# Substitutions in a nanobody against ribosomal protein L38

The surface covered by this nanobody was largely helical, with leucine and isoleucine side chains lying among lysines and arginines. It belonged to 60S ribosomal protein L38 from flowering plants (Mesangiospermae). All structures and binding effects described here came from computation, and none is an experimental observation.

Target sequence: MPKQIHEIKDFLLTARRKDARSVRIKRTKDAVKFKVRCSRYLYTLCVHDTDKANKLKQSLPPGLNVQEV

Starting nanobody: QVQLVESGGGSVQPGESLRLSCQASGRGFSPDLMAWYRQAPGKQRELVARILKNIDTDYGDSAWGRFTISRDNTRNTVYLQMTSLNVEDTAVYYCNGELLDVGPDIVITSYWGRGTQVTVSS

Backbone model:
Amino acid sequence: MPKQIHEIKDFLLTARRKDARSVRIKRTKDAVKFKVRCSRYLYTLCVHDTDKANKLKQSLPPGLNVQEV
Amino acid sequence: QVQLVESGGGSVQPGESLRLSCQASGRGFSPDLMAWYRQAPGKQRELVARILKNIDTDYGDSAWGRFTISRDNTRNTVYLQMTSLNVEDTAVYYCNGELLDVGPDIVITSYWGRGTQVTVSS
């Protein structure tokens, strides 16, 4: 079941959970969407600033499987 | 200057309990994520328990309900309540804290305590 996250910091904390398995990144015309798959939920953050989205991607935990689609 | 100071370690017999404390000190120092790790002789450091500030308490890696992590924000202290201890729990227990600073850049800073010895022996 999808869940929305509204703050970059909250997404970073969610991605640091032990049960976080992967992150998918989708770039659209208006936003960059980050989705972190955890055991129970898929958590989604929309980032409208491309520069901030790039910095967020670089800040993801190194052991996490990151796929840009 | 900031620091994490562990206390509450010691020697106990199998089946007994201990409560470890970790106090975060320093002006404005309130880590976003606090955790306990342990390292037994000859083994790699391993995660025991983690608590996240803005998302419910995360017991993900604590051992099977024997260990409970909690946080007291008024004392800026995190606790590890350990019950039903056995010899395999003998280790140095380390407090870890991380600050996630989201501004023009994203900066993640990790802090470690010196550790506190826990020894379980009959």

Residues are numbered sequentially along each chain, without an antibody numbering scheme. At the start, the binder's third complementarity-determining region (CDR3) supplied most of the interface, laying Leu100, Val102, Ile106 and Ile108 against the target's helices. Binder Asp32, Asp61, Glu98 and Asp105 formed salt bridges with target Lys9, Lys18, Arg16 and Lys55, respectively.

Every substitution was made in the binder. Each round was compared with the parent, meaning the best design up to that point, and only a favored variant replaced it.

## Round 1: Leucine in place of Ile106

Leucine at this CDR3 position was disfavored by the calculation. Ile106 had rested against target Lys55, Leu56 and Ser59, whereas the variant could not be placed reliably. The two side chains are isomers, so the position of the branch probably mattered more than size.

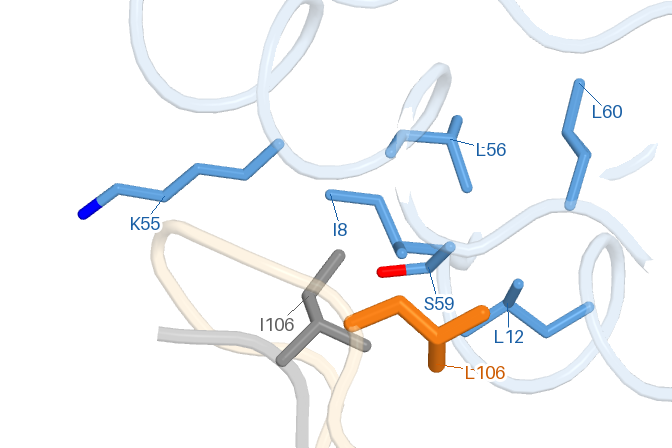
Leucine in place of Ile106, overlaid on the parent's pose near target Lys55, Leu56 and Ser59, with the old side chain gray, the new one orange and target residues blue. Here and below, any dashes link polar atoms that lie close in one sampled model; the text follows the consensus of the predictions, so the two can differ.

## Round 2: Arginine in place of Asp58, serine in place of Ile108

This pair was neither favored nor disfavored, and the parent stayed. In CDR2, Asp58 had grazed target Arg17 and Lys18, while arginine grazed only Lys18. In CDR3, the small serine kept little of Ile108's packing on target Arg16. Binder Asp32 and Leu100 also stopped packing on target Lys9 and Leu12, respectively. The contacts did not explain why these losses cost so little.

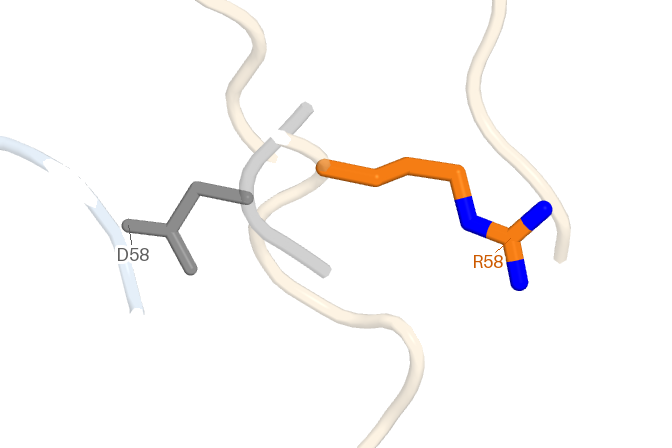
Arginine in place of Asp58, with the parent overlaid on the new pose and no target residue near enough to draw.

## Round 3: Glycine in place of Pro104

The calculation disfavored glycine here in CDR3. The backbone of Pro104 had formed a hydrogen bond with target Lys55, but no dependable pose emerged for the variant. Proline restricts a backbone and glycine frees it, so the loop may have lost a useful shape.

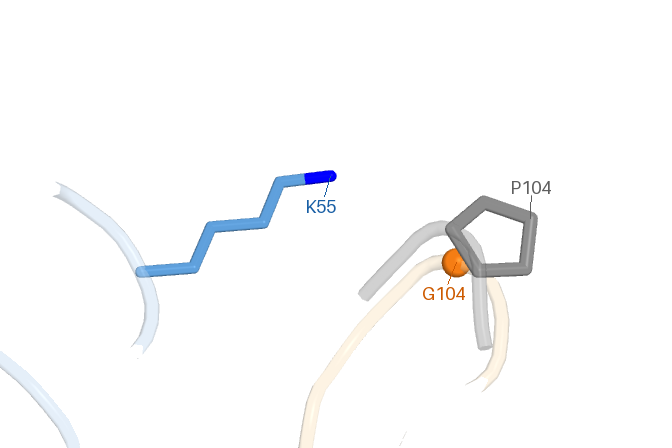
Glycine in place of Pro104, beside target Lys55.

## Round 4: Asparagine in place of Asp32, tryptophan in place of Ile106

These substitutions came out about level with the parent and were not kept. In CDR1, position 32 traded its salt bridge and packing with target Lys9 for a hydrogen bond to Asp10 and packing on Leu13. Tryptophan retained Ile106's partners and also reached target Ile8 and Leu12. The binder shifted, however, and its Glu98 lost the bridge to target Arg16. Gains and losses may have cancelled.

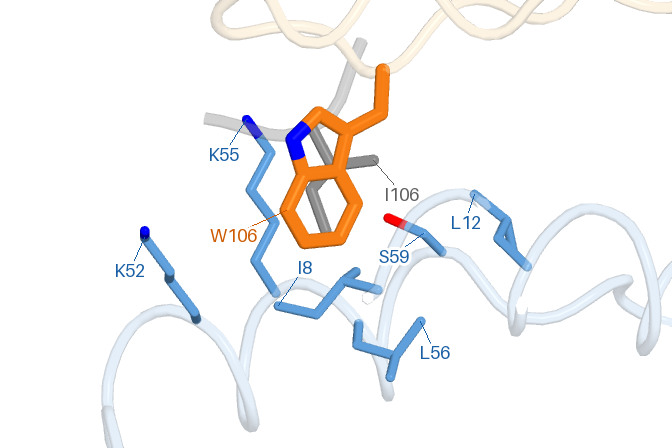
Tryptophan in place of Ile106, among target Ile8, Leu12, Lys55, Leu56 and Ser59.

## Round 5: Aspartate in place of Arg50, asparagine in place of Ile106

The combination was disfavored. Arg50 in CDR2 had lightly touched target Arg16, Arg17 and Lys18, and Ile106 had lain against target Lys55, Leu56 and Ser59. The variant's placement was uncertain. A polar amide may have suited the Leu56 surface poorly, although neither substitution could be blamed individually.

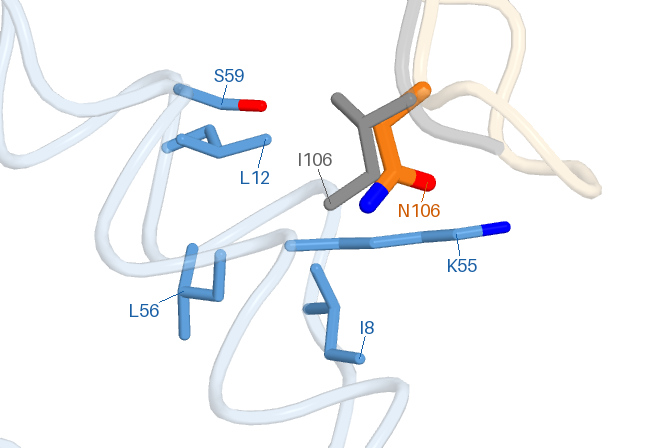
Asparagine in place of Ile106, near target Ile8, Leu12, Lys55, Leu56 and Ser59.

## Round 6: Glutamine in place of Glu98

Glutamine at position 98 of CDR3 was disfavored by the calculation. Glutamate had formed a salt bridge with target Arg16, and the variant had no convincing pose. Because glutamine keeps roughly the same shape, the missing negative charge was the likely cause.

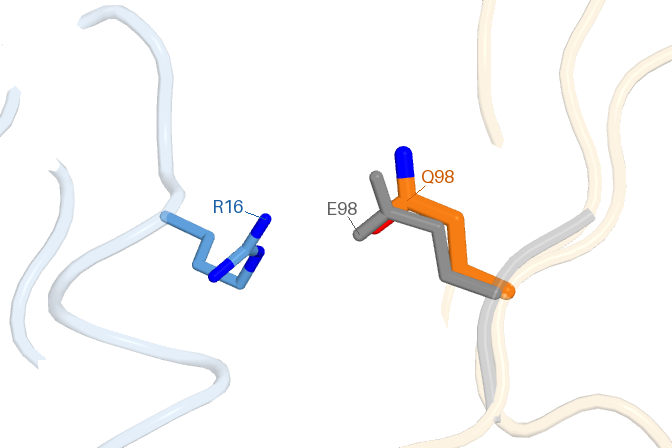
Glutamine in place of Glu98, overlaid on the parent's pose beside target Arg16.

## Round 7: Asparagine in place of Leu100

The calculation disfavored asparagine at this CDR3 site. Leu100 had packed against target Lys9, Leu12 and Leu13, with a backbone hydrogen bond to Lys9. The variant's contacts could not be assigned with confidence. An amide was presumably a poor match for two leucines and the hydrocarbon stem of a lysine.

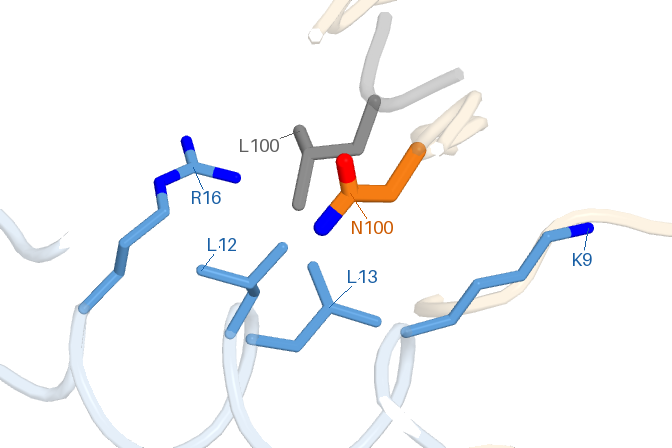
Asparagine in place of Leu100, near target Lys9, Leu12, Leu13 and Arg16.

## Round 8: Threonine in place of Ile106

With threonine at position 106, the design was disfavored. Isoleucine's packing on target Lys55, Leu56 and Ser59 gave way to an uncertain pose. Threonine shares isoleucine's branch at the beta carbon but is smaller and more polar, which suggested that branching alone was insufficient.

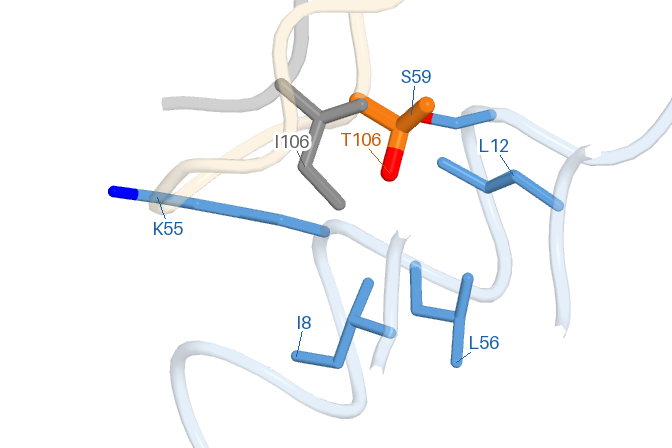
Threonine in place of Ile106, overlaid on the parent's pose near target Lys55, Leu56 and Ser59.

## Round 9: Valine in place of Leu100

Valine at position 100 was favored by the calculation, and this variant became the parent. It still packed on target Lys9 and Leu13, though it gave up Leu12 and the backbone hydrogen bond to Lys9.

The pose shifted. Binder Leu33 now met target Leu13, binder Arg50 hydrogen-bonded to that leucine's backbone, and binder Asp58 leaned on target Arg17. Binder Gly103 lost its backbone bond to target Lys52. A shorter nonpolar side chain may have let CDR1 and CDR2 settle against the helix.

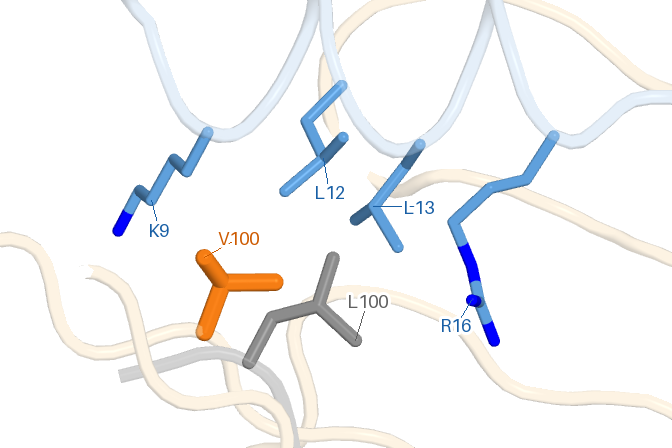
Valine in place of Leu100, near target Lys9, Leu12, Leu13 and Arg16.

## Round 10: Isoleucine in place of Val100, valine in place of Ile106

This exchange within CDR3 was strongly disfavored. Val100 had contacted target Lys9 and Leu13, and Ile106 target Lys55, Leu56 and Ser59, but the variant found no reliable placement. Overall composition was unchanged, which pointed to local fit: perhaps crowding at 100, a gap at 106, or both.

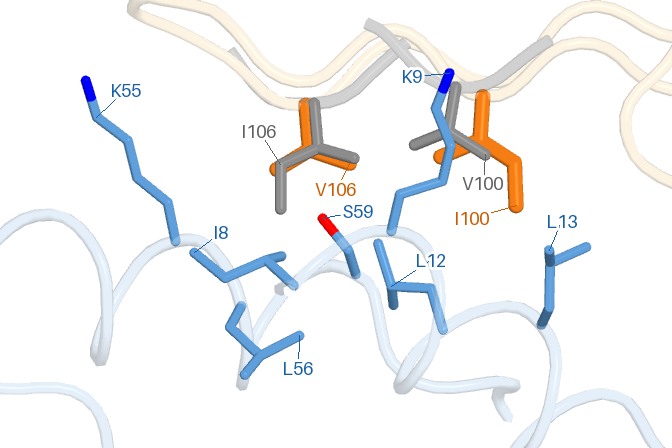
Isoleucine in place of Val100 and valine in place of Ile106, near target Lys9, Leu13, Lys55 and Leu56.

## Round 11: Histidine in place of Arg50

The calculation disfavored histidine at this CDR2 position. Both side chains packed on target Arg17, but histidine hydrogen-bonded to Arg17 where arginine had bonded to the backbone of target Leu13. The binder moved, gaining a hydrogen bond from its Asn54 to target Glu7 and salt bridges from its Asp58 and Asp61 to target Arg40. These apparently did not make up for arginine's longer reach.

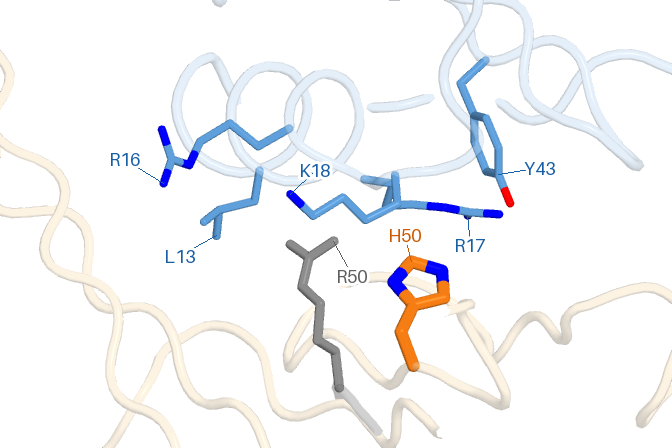
Histidine in place of Arg50, near target Leu13, Arg16, Arg17, Lys18 and Tyr43.

## Round 12: Valine in place of Phe29

The calculation was essentially indifferent to valine at this CDR1 position, and phenylalanine stayed. Neither residue made a lasting contact with the target, consistent with a site outside the interface.

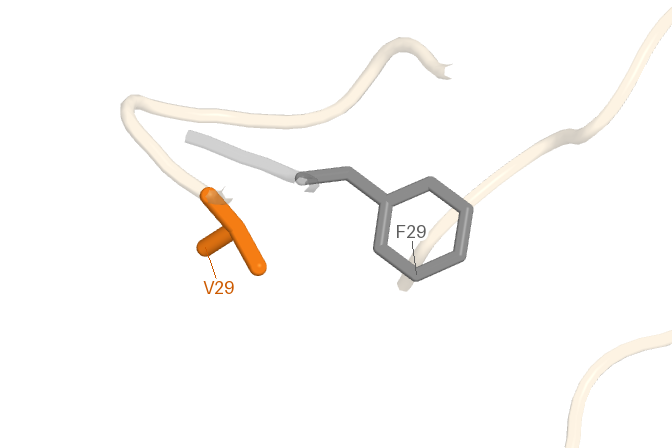
Valine in place of Phe29, with no target residue near enough to draw.

## Round 13: Leucine in place of Ile55, alanine in place of Thr57

Together these CDR2 substitutions were favored, and both were carried forward. Ile55 had packed on target Ile5, whereas leucine had no consistent partner. Position 57 only brushed target Arg17, before and after. Elsewhere, binder Val100 gained a backbone hydrogen bond to target Lys9. The local contacts did not explain the improvement, and neither substitution was tested alone.

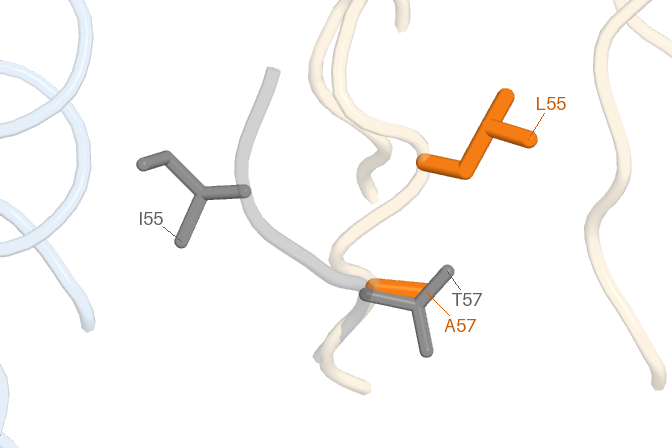
Leucine in place of Ile55 and alanine in place of Thr57, with the parent overlaid on the new pose and no target residue near enough to draw.

## Round 14: Glutamate in place of Val100

Glutamate at position 100 was heavily disfavored by the calculation. Valine had packed on target Lys9 and Leu13 and made a backbone bond to Lys9, while the variant yielded no trustworthy pose. Even beside a lysine, stripping water from a carboxylate to press it against nonpolar atoms was probably too costly.

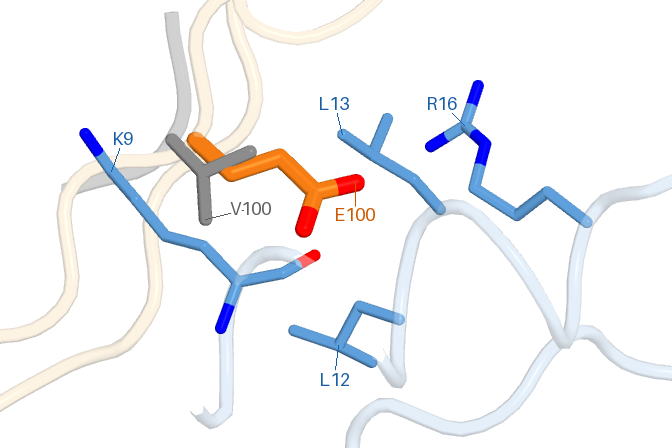
Glutamate in place of Val100, near target Lys9, Leu12, Leu13 and Arg16.

## Round 15: Methionine in place of Val102

The calculation favored methionine at this CDR3 position, and it joined the parent. Val102 had by now been packing only on target Lys9, whereas methionine reached Ile8 as well. Its longer, flexible side chain plausibly covered more of the helix's nonpolar face.

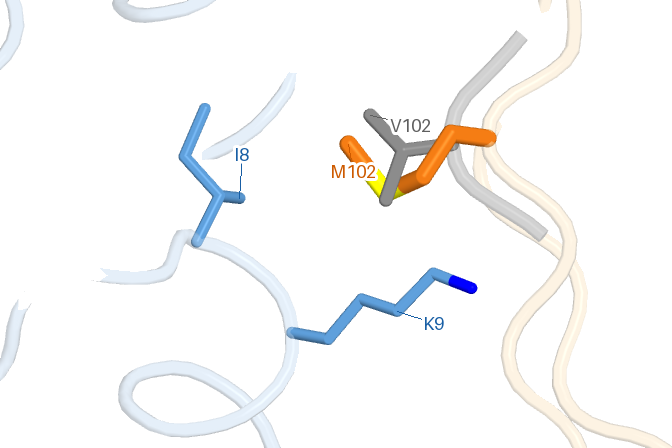
Methionine in place of Val102, beside target Ile8 and Lys9.

## Round 16: Histidine in place of Arg50, serine in place of Asn54

This CDR2 pair was disfavored. Histidine packed on target Arg17 but lacked arginine's bond to the Leu13 backbone, while position 54 still only skimmed target Asp10. Binder Asp56 lost its salt bridge to target Arg17 and hydrogen bond to Tyr43, and binder Val100 lost its backbone bond to target Lys9. New contacts with target Arg40 and Tyr41 seemingly failed to compensate.

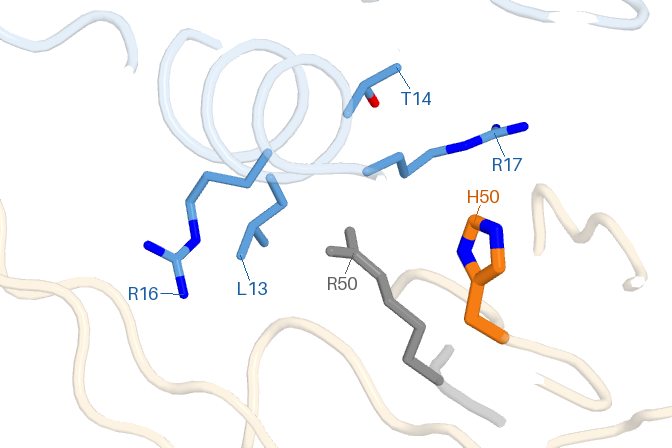
Histidine in place of Arg50, near target Leu13, Thr14, Arg16 and Arg17.

## Round 17: Histidine in place of Arg50, phenylalanine in place of Ile108

The calculation disfavored these two by a wide margin. Phenylalanine lay on target Leu12 and Arg16, as isoleucine had. Histidine exchanged the bond to the target's Leu13 backbone for bonding and packing with Arg17. The pose shifted, bringing contacts with target Arg40, Tyr41 and Tyr43, while binder Asp56 lost its links to Arg17 and Tyr43. This round alone could not apportion the cost.

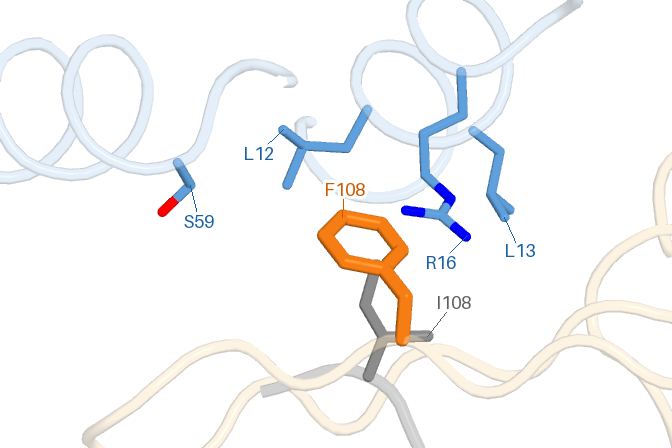
Phenylalanine in place of Ile108, near target Leu12, Leu13, Arg16 and Ser59.

## Round 18: Histidine in place of Arg50

Tried alone on the current parent, histidine was strongly disfavored. It again engaged target Arg17 instead of the Leu13 backbone. Binder Asp58 gained contacts with target Arg40, Tyr41 and Tyr43, but binder Asp56 lost both its links and Val100 its backbone bond. Histidine was thus sufficient for a large predicted penalty, so the previous round was weak evidence against phenylalanine.

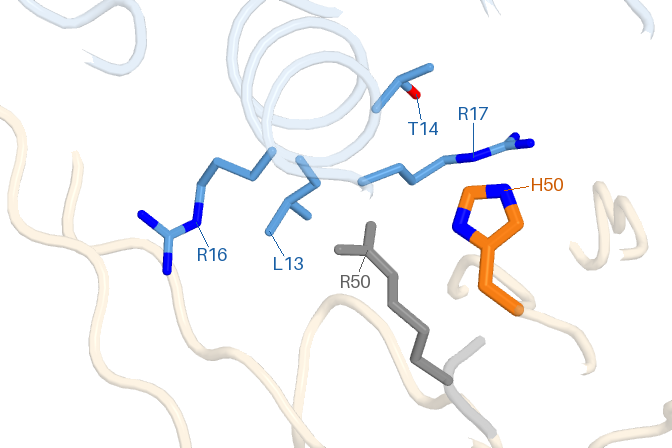
Histidine in place of Arg50, with target Leu13, Thr14, Arg16 and Arg17.

## Round 19: Glutamine in place of Val100

Glutamine at position 100 was sharply disfavored by the calculation. It preserved valine's contacts with target Lys9 and Leu13 and even added a hydrogen bond to the Lys9 backbone. However, binder Ile108 no longer packed on target Leu12. That loss and the cost of partly burying an amide may have outweighed the added bond.

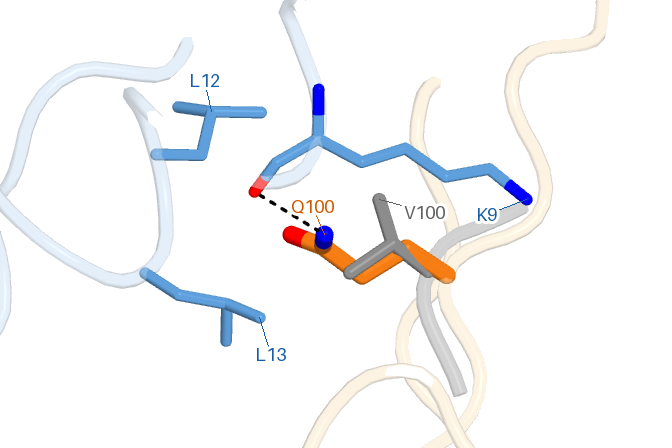
Glutamine in place of Val100, near target Lys9, Leu12 and Leu13.

## The resulting design

The best design was the parent established in round 15: QVQLVESGGGSVQPGESLRLSCQASGRGFSPDLMAWYRQAPGKQRELVARILKNLDADYGDSAWGRFTISRDNTRNTVYLQMTSLNVEDTAVYYCNGELVDMGPDIVITSYWGRGTQVTVSS

It carried leucine in place of Ile55, alanine in place of Thr57, valine in place of Leu100 and methionine in place of Val102. The calculation strongly favored it over the starting nanobody, although confidence in its predicted interface was moderate.

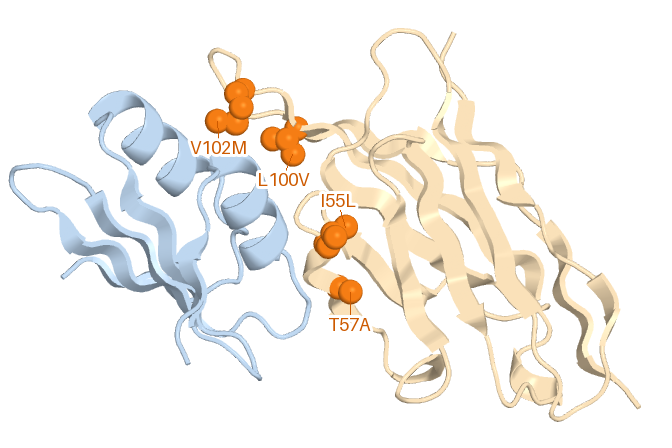
The whole final complex, with the target pale blue, the binder pale orange and side chains that differ from the start as orange spheres.

## What this target wants from a binder

The predictions favored well-fitted nonpolar side chains in CDR3. At binder position 100, valine against target Lys9 and Leu13 did better than leucine, while asparagine, glutamate and glutamine were disfavored. At 102, the longer methionine was preferred and reached target Ile8. At 106, isoleucine against target Lys55 and Ser59 did better than leucine or threonine, and tryptophan was tolerated in a pair. Ile108 covered target Leu12 and Arg16, though serine there was tolerated in an early pair.

Around this core, the favored design placed binder Leu33 and Leu52 on target Leu13. It paired binder Asp32 with target Lys9, and binder Asp56 and Asp58 with target Arg17. At binder position 50, arginine, which reached the target's Leu13 backbone, was consistently preferred to histidine. In the starting design, the predictions also favored keeping the charged Glu98 and the rigid Pro104.

The changes to avoid, as modelled, were polar groups at positions 100 and 106, glycine at 104, glutamine at 98 and histidine at 50. Added hydrogen bonds and salt bridges did not guarantee better predicted binding when existing contacts were lost along the way.